# An antibody Fv against a Streptomyces STAS domain protein

The target, a STAS domain-containing protein from Streptomyces, possibly one domain of it: MLLVVRGHADQAAMDVLSDVIWQHTAGYRPTVLVDLRDVESIDRRALDPLLHAALRLYTSGGNIGLIAPSEPVRDVVARTGTAPLLPAYDDADCALKDLAERSPAHRR

The starting antibody Fv: VH: QVQLQQPGAELVKPGASVKLSCKASGYTSIEDLIHWVKQRPGRGLEWIGRILPAAGWIKYNEKFKSKATLTVDKPSSTAYMQLSSLTSEDSAVYYCARQRGGISYGMDYWGQGTTVTVSS VL: QAVVTQESALTTSPGETVTLTCRSSTGDVGDDYYANWVQEKPDHLFTGLIGGTDDRLPGVPARFSGSLIGNKAALTITGAQTEDEAIYFCALEYGGVTVFGGGTKLTVL

The two are predicted to dock like this:
């Protein structure tokens, strides 16, 4: 699953994104990629809905990755210390390779 | 709604280790974080670290990285903190505190604390 | 590591509005940190009041509010009550790391 966010990322927009992830991942172990290269600004709490989605994915054996997060997004991730739950990649190919290797959590 | 149960006291000898427990009950979520906090008289509060049981995600205060080890037992809803190589500086009250899932929600419910006394 | 500074003590009276502040040695609180507030009452009774700088936690009386004032976090008690006599700790969070302030002893006379 690839999702793209552009412009201003507020909590309402990211709540919608989290709901889309939740509705499309129930009962399966998908890899979710969120392209954030064109996020021009982000509210300081706008990551909370995405983190909730990431935690639900990890508990069900799924994965999530950020694609090319812009500087505003990288700043919020650094401030919150959430990089371990929201790994970042330069492109989707790198993300798919690395996240496929990390999925051993569901092999156990 | 949420309760964090901790033993009241632990008496231990210098050089030993102790494993402190924090049992969560009530309306808890797999997304909740458990924090550990140290309090000594006249020294205020020191944050030791936090654990997110659902993802095995742990963050330590660098000061405590070689002293404390955080673990969980998911079936019993119990978080643990082991303190190693105990000295008199480790005599304190140790609290666990719950943070609701996500970031920026703070530590809303606290345990009553475990008093650790390190004596020769 | 940052030093988190609070007033050591404040005195107020029932019905008055009092504001406690919290600052970091390394920057503006609003730009760099999330601020949390915790109340300690006698016999080690800790209760969370404010998370995320301005979010009142569930069950916390409406007289408690969190905000930013200049480069500091603030806890305001609007209409202080005698049971609000306590020690109030600020906790600043950055990068998943929390640093507590020294605490403010609030006296309500």

The site is mostly helical. Heavy-chain loops cover a largely nonpolar patch around the target's Leu51, Leu55, Pro84 and Leu85, while light-chain loops meet its Arg44, Arg45 and Arg79. Numbering runs sequentially along each chain.

All structures and binding changes here come from computation, with nothing measured in the lab. Each mutant is built from and compared with the template, the best design so far.

## 1. Heavy-chain tryptophan 57 to tyrosine

This swap is predicted to hurt binding. In CDR-H2, Trp57 lies against the target's Gly81, Thr82, Pro84 and Leu85, whereas tyrosine keeps only the last two. A smaller ring carrying a polar hydroxyl may suit this nonpolar surface less well.

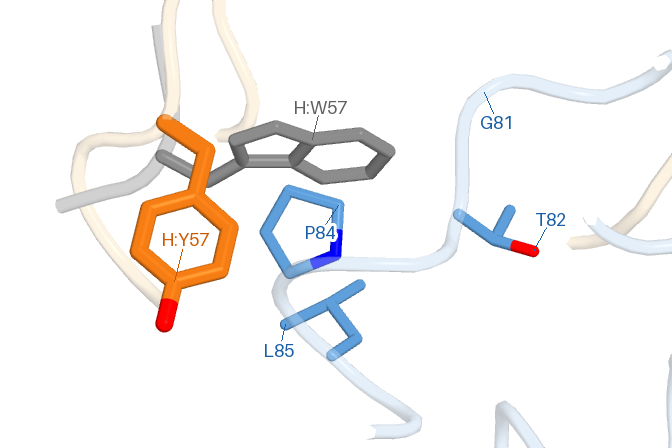
Heavy-chain tryptophan 57 (gray) to tyrosine (orange), with target Gly81, Thr82, Pro84 and Leu85 (blue). These views use one predicted model apiece and draw its polar contacts as dashes; a bond that most other predictions lack is treated as absent in the text.

## 2. Light-chain aspartate 32 to serine and tyrosine 94 to valine

When you put these swaps into the binder, predicted affinity holds. CDR-L1 position 32 only grazes target Arg79 either way, and in CDR-L3, valine gives up most of Tyr94's contact with that arginine. New contacts may compensate, including a salt bridge from light-chain Asp55 to target Arg44. The template stays.

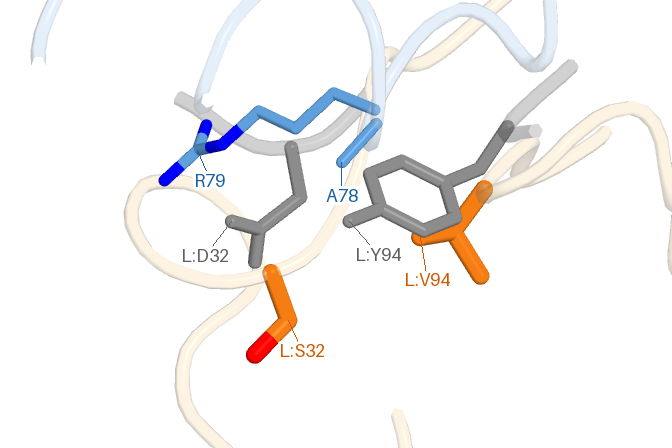
Light-chain tyrosine 94 to valine and aspartate 32 to serine, with target Ala78 and Arg79.

## 3. Light-chain aspartate 55 to tyrosine

With this swap, modelled binding should persist about unchanged. The CDR-L2 salt bridge to target Arg45 gives way to a ring resting against the same residue. Aromatic rings pack well on arginine, which may offset the lost charge pair. Aspartate is retained.

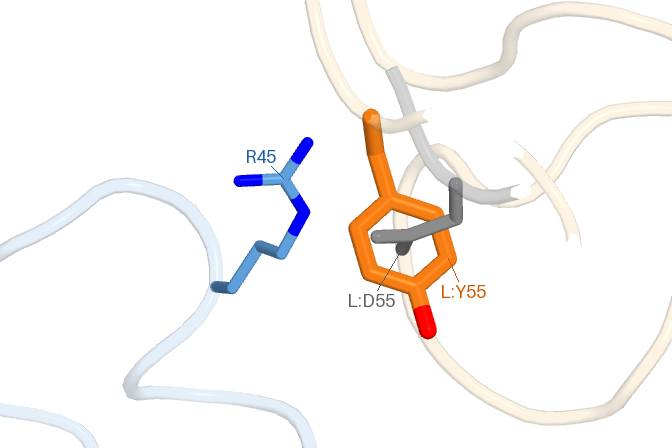
Light-chain aspartate 55 to tyrosine, with target Arg45.

## 4. Light-chain tyrosines 34 and 94 to histidine

Introducing both swaps sharply decreases predicted affinity. In the template, Tyr34 of CDR-L1 hydrogen-bonds to the backbone of target Arg44 and lies against Arg44 and Thr80, while Tyr94 leans on target Arg79. The mutant cannot be placed reliably on the target. Mutant 2 tolerates losing Tyr94, which casts suspicion on the shorter ring at 34, but neither histidine is tested alone.

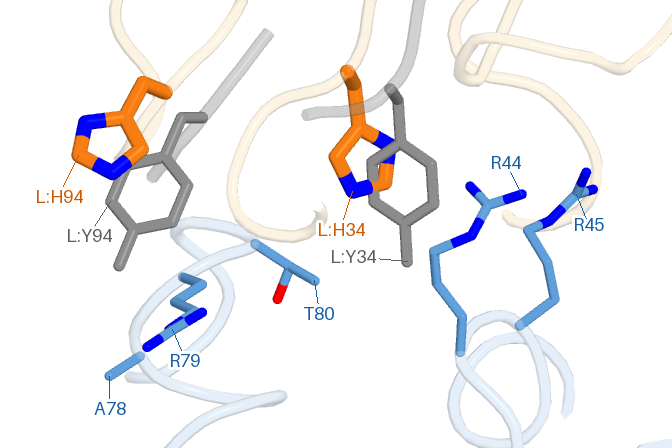
Light-chain tyrosines 34 and 94 to histidine, with target Arg44, Arg45, Ala78, Arg79 and Thr80.

## 5. Heavy-chain isoleucine 103 to histidine and light-chain tyrosine 94 to phenylalanine

Predicted binding strength for this mutant seems far lower than for the template. Ile103 of CDR-H3 nestles against the target's Leu51, Thr80 and Thr82, with a backbone hydrogen bond to its Asp48. No trustworthy binding mode emerges for the mutant. A polar ring plausibly fits that niche poorly, though removing the hydroxyl at light-chain 94 could contribute.

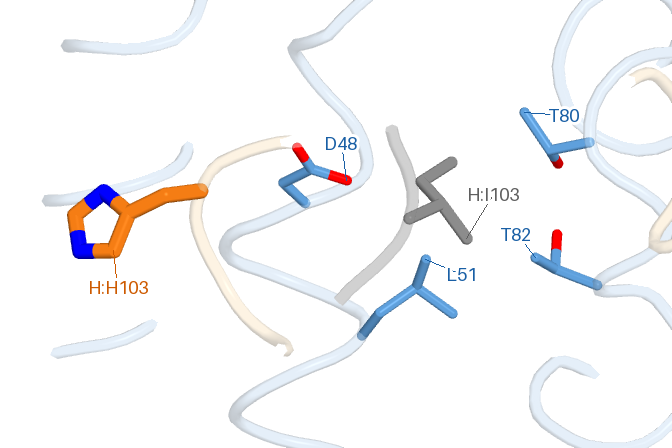
Heavy-chain isoleucine 103 to histidine, laid onto the template's pose, with target Asp48, Leu51, Thr80 and Thr82.

## 6. Heavy-chain tryptophan 57 to phenylalanine and glycine 102 to leucine

Predicted affinity after these swaps: improved. Phe57 keeps the target's Pro84 and Leu85 but releases its Gly81 and Thr82. In CDR-H3, Gly102 only brushes target Asp48 and His52, whereas leucine packs against target Leu51. Heavy-chain Ala55 also gains contact with target Tyr58. Added hydrophobic burial is a reasonable explanation, though the swaps cannot be credited separately. This mutant becomes the template.

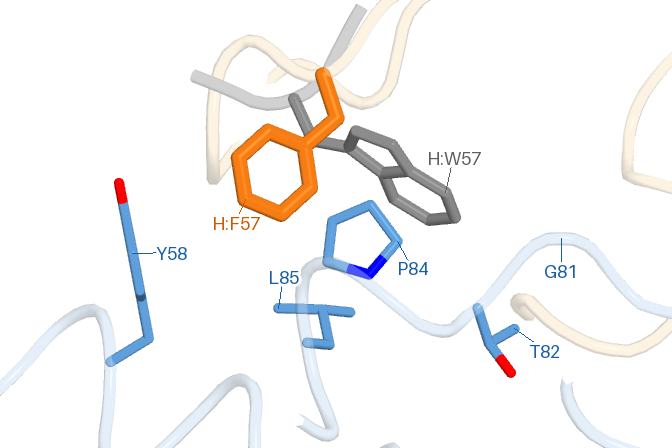
Heavy-chain tryptophan 57 to phenylalanine, with target Tyr58, Gly81, Thr82, Pro84 and Leu85.

## 7. Heavy-chain alanine 54 to valine

The change is predicted to hurt binding. Both side chains at this CDR-H2 position merely skim the target's Leu55, Tyr58 and Thr59, so the extra bulk adds no packing. Elsewhere, heavy-chain Tyr105 loses its hydrogen bond to target Asp48, which may explain the cost.

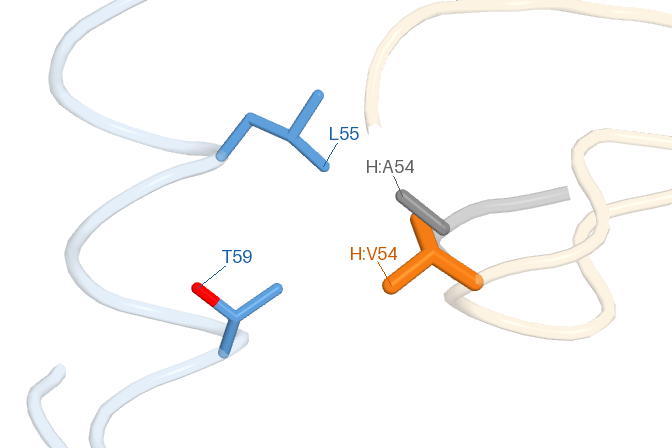
Heavy-chain alanine 54 to valine, with target Leu55 and Thr59.

## 8. Heavy-chain phenylalanine 57 to tryptophan and leucine 102 to alanine

With this pair in the binder, computed affinity falls. Tryptophan recovers target Gly81 and Thr82, and alanine still reaches target Leu51. However, heavy-chain Ala55 loses target Tyr58, and heavy-chain Tyr105 loses its bond to target Asp48. Touching more residues at one position need not improve the whole interface. Phe57 and Leu102 stay.

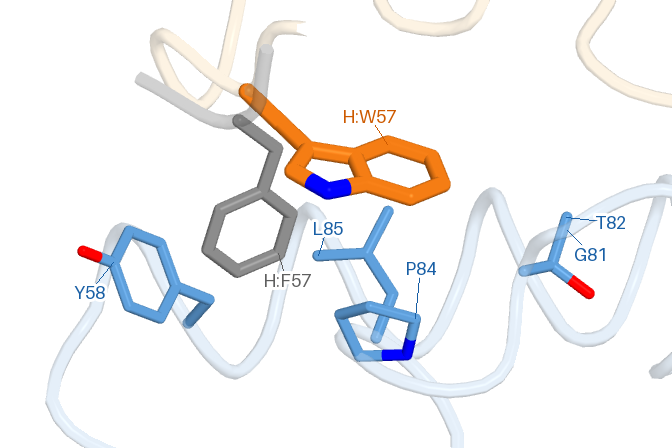
Heavy-chain phenylalanine 57 to tryptophan, with target Tyr58, Gly81, Thr82, Pro84 and Leu85.

## 9. Light-chain tyrosine 33 to isoleucine

When this swap is applied, binding is expected to weaken. Tyr33 makes a backbone hydrogen bond to target Arg79, while isoleucine has no lasting target contact. Light-chain Asp31 and Tyr34 also lose their hold on Arg79, although light-chain Asp32 gains contact. The tyrosine probably helps shape CDR-L1 around this arginine.

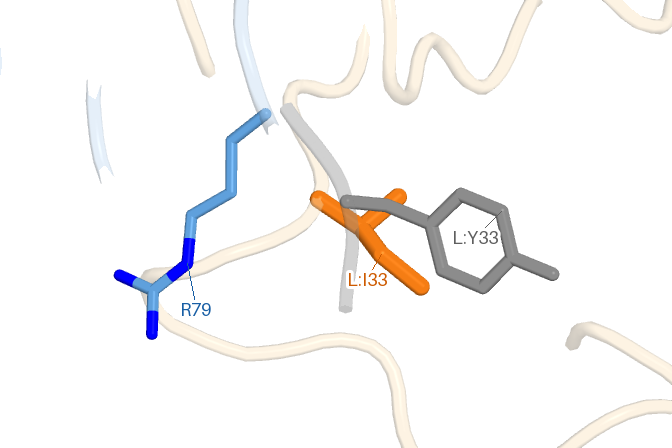
Light-chain tyrosine 33 to isoleucine, with target Arg79.

## 10. Heavy-chain alanine 54 to isoleucine and light-chain glycine 95 to tyrosine

Introducing these swaps decreases predicted affinity. Ile54 makes firmer contact than alanine with target Thr59. In CDR-L3, Tyr95 lies against target Ala78 and Arg79, but glycine's backbone-to-backbone hydrogen bond with Arg79 disappears, as does light-chain Tyr94's packing there. The new contacts apparently do not repay those losses, and either swap could be responsible.

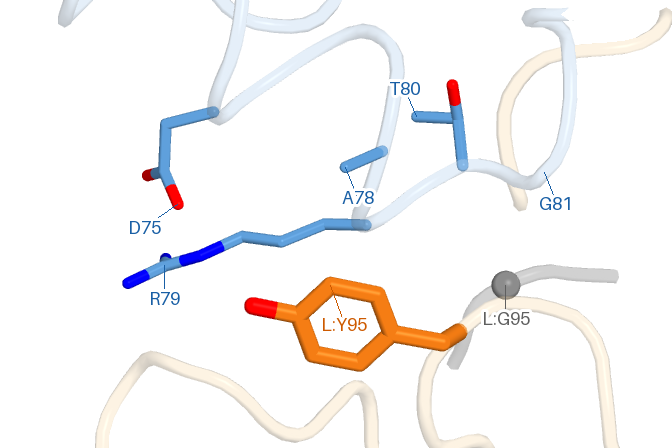
Light-chain glycine 95 to tyrosine, with target Asp75, Ala78, Arg79, Thr80 and Gly81.

## 11. Heavy-chain leucine 52 to phenylalanine

This mutant's computed binding seems weaker than the template's. The ring turns CDR-H2's glancing contact with target Leu55 and Leu85 into real packing, and heavy-chain Arg50 gains a hydrogen bond to the backbone of target Thr80. Yet heavy-chain Ala55 loses target Tyr58, suggesting that the bulk displaces part of the loop.

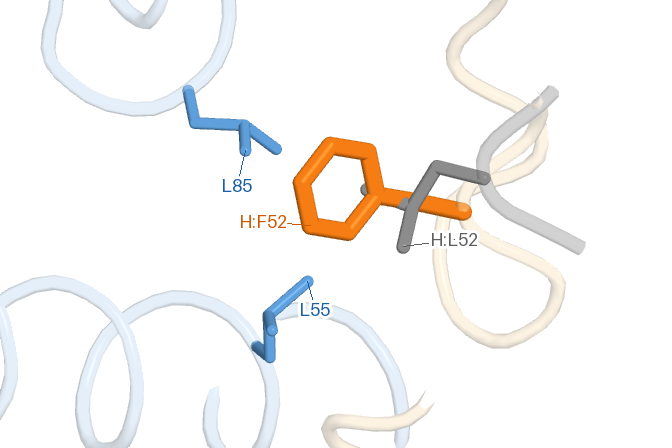
Heavy-chain leucine 52 to phenylalanine, with target Leu55 and Leu85.

## 12. Heavy-chain alanine 54 to leucine

Predicted affinity after this swap: reduced. Leucine settles against target Leu55 and Thr59, which alanine only skims. Meanwhile heavy-chain Ile103 trades target Arg44 and Thr80 for His52. Filling space under CDR-H2 may therefore disturb the seating of CDR-H3.

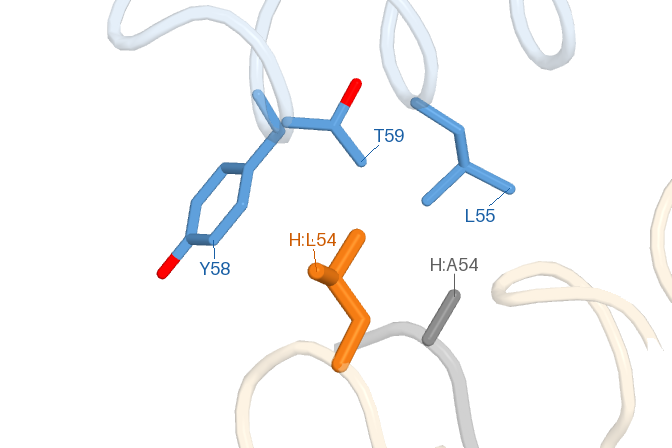
Heavy-chain alanine 54 to leucine, with target Leu55, Tyr58 and Thr59.

## 13. Heavy-chain isoleucine 30 to valine and light-chain glycine 52 to aspartate

Together, these changes are predicted to be about neutral for binding. Valine preserves CDR-H1's contact with target Leu55. In CDR-L2, Asp52 replaces a backbone hydrogen bond to target Arg44 with salt bridges to Arg44 and Arg45, while heavy-chain Ile103 loses Arg44. Charge pairs must pay for displacing water, which may limit the benefit. Neither swap is kept.

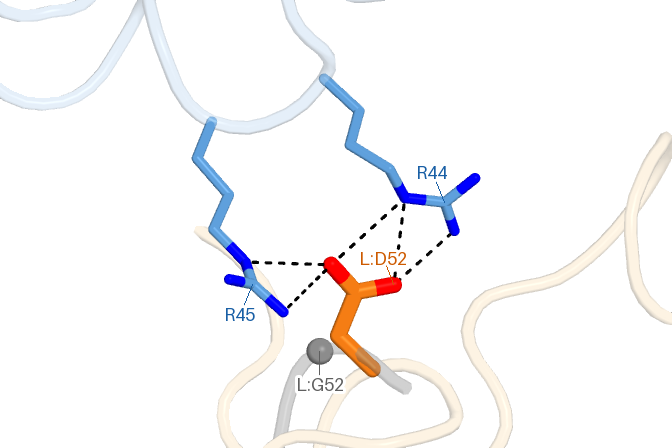
Light-chain glycine 52 to aspartate, with target Arg44 and Arg45.

## 14. Light-chain glycine 95 to glutamate

When you make this swap, modelled affinity falls. The backbone hydrogen bond to target Arg79 survives, but glutamate forms no salt bridge, and light-chain Asp31 loses its own backbone bond to Arg79. Considering mutant 10 too, a side chain here may unsettle the contacts around that arginine.

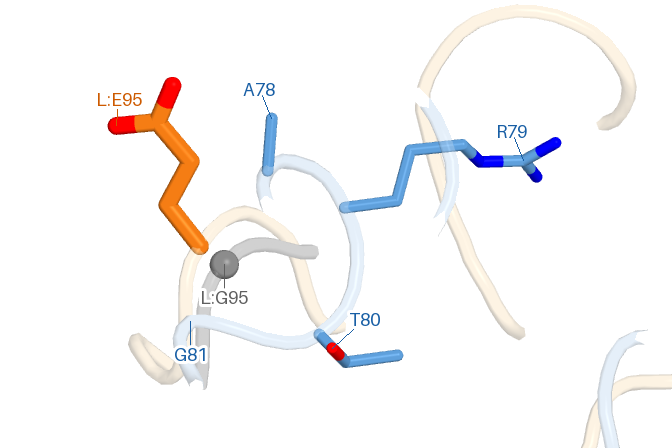
Light-chain glycine 95 to glutamate, with target Ala78, Arg79, Thr80 and Gly81.

## 15. Heavy-chain glycine 101 to phenylalanine

With this swap applied, predicted binding should weaken. Gly101 of CDR-H3 has no persistent target contact, whereas phenylalanine reaches target Leu55 and Leu85, and the binder shifts. Heavy-chain Leu102 gains contacts, but heavy-chain Ile30 leaves target Leu55, and heavy-chain Glu31 loses its hydrogen bond to target His52. The ring seems to make room at CDR-H1's expense.

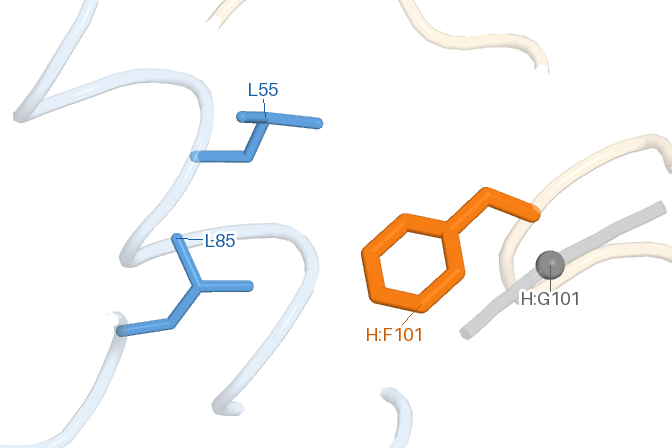
Heavy-chain glycine 101 to phenylalanine, with target Leu55 and Leu85.

## 16. Light-chain aspartate 32 to arginine

Introducing this swap increases predicted affinity. Both residues only graze target Arg79, and the one gain is light-chain Tyr94 packing against target Ala78. Direct contacts explain little, especially since a positive charge now sits near an arginine. An indirect effect on the loops is possible. This mutant becomes the template.

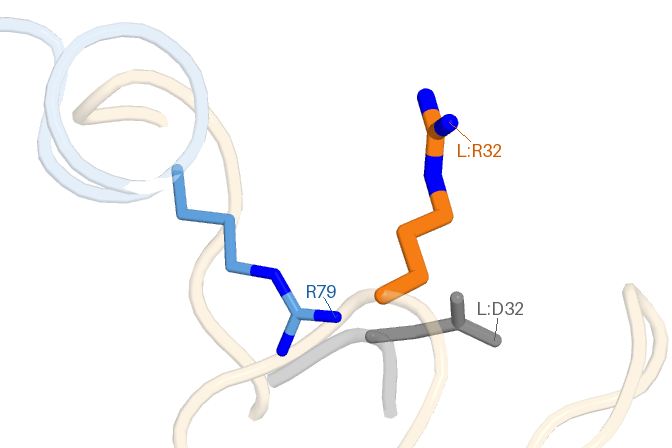
Light-chain aspartate 32 to arginine, with target Arg79.

## 17. Heavy-chain alanine 54 to valine

Predicted binding strength seems level with the template's. Here Ala54 rests against target Leu55, while valine only skims that residue, Tyr58 and Thr59. Heavy-chain Leu52 and Ile103 lose target Leu55 and Leu47, respectively. The same swap is costly in mutant 7, so its effect may depend on the background. Alanine stays.

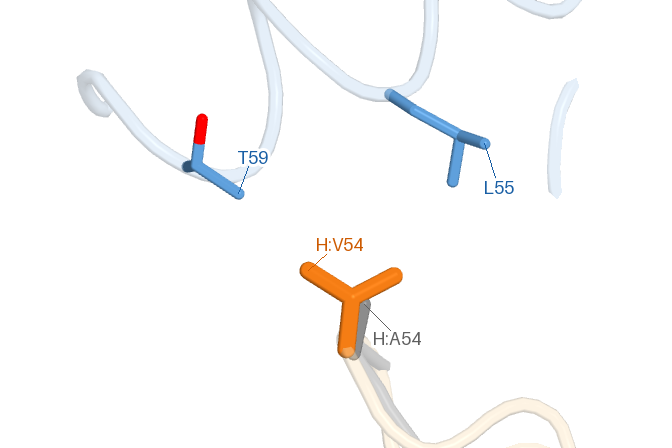
Heavy-chain alanine 54 to valine, with target Leu55 and Thr59.

## What this target wants

The best design is mutant 16: VH: QVQLQQPGAELVKPGASVKLSCKASGYTSIEDLIHWVKQRPGRGLEWIGRILPAAGFIKYNEKFKSKATLTVDKPSSTAYMQLSSLTSEDSAVYYCARQRGLISYGMDYWGQGTTVTVSS VL: QAVVTQESALTTSPGETVTLTCRSSTGDVGDRYYANWVQEKPDHLFTGLIGGTDDRLPGVPARFSGSLIGNKAALTITGAQTEDEAIYFCALEYGGVTVFGGGTKLTVL

It carries heavy-chain Phe57 and Leu102 and light-chain Arg32. Its predicted binding is far better than the starting design's, with moderate confidence in the modelled interface.

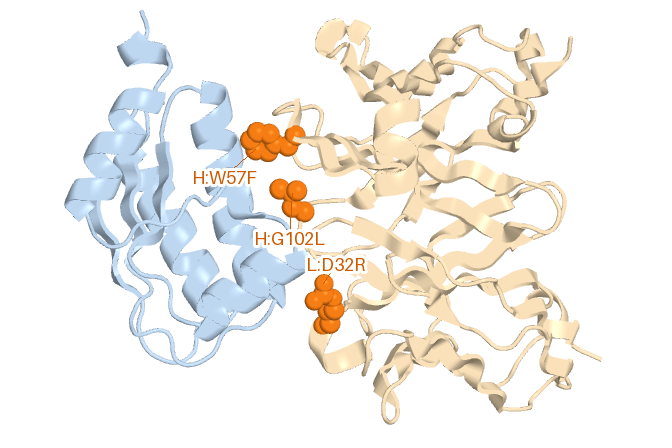
The final complex, with the target pale blue, the binder pale orange and the changed side chains as orange spheres.

On the heavy chain, the predictions favor nonpolar side chains of the right size. Phe57 covers target Tyr58, Pro84 and Leu85 and is favored together with Leu102, which covers target Leu51 and Thr82. Aliphatic Ile103 sits beside it, on target Leu47 and Leu51. Around them, heavy-chain Glu31 and Tyr105 supply hydrogen bonds to target His52 and Asp48.

On the light chain, they favor preserving the backbone hydrogen bonds to target Arg79, keeping Tyr33, Tyr34 and Gly95, and placing arginine at 32. Light-chain Asp55 pairs with target Arg44 and Arg45, though tyrosine serves about as well and extra acid nearby brings no evident gain.

The predictions discourage tyrosine at heavy-chain 57 and added bulk at heavy-chain 52, 54 and 101, where new packing comes with losses elsewhere. Histidine at heavy-chain 103 or light-chain 34 also looks risky, although each appears only alongside a second swap.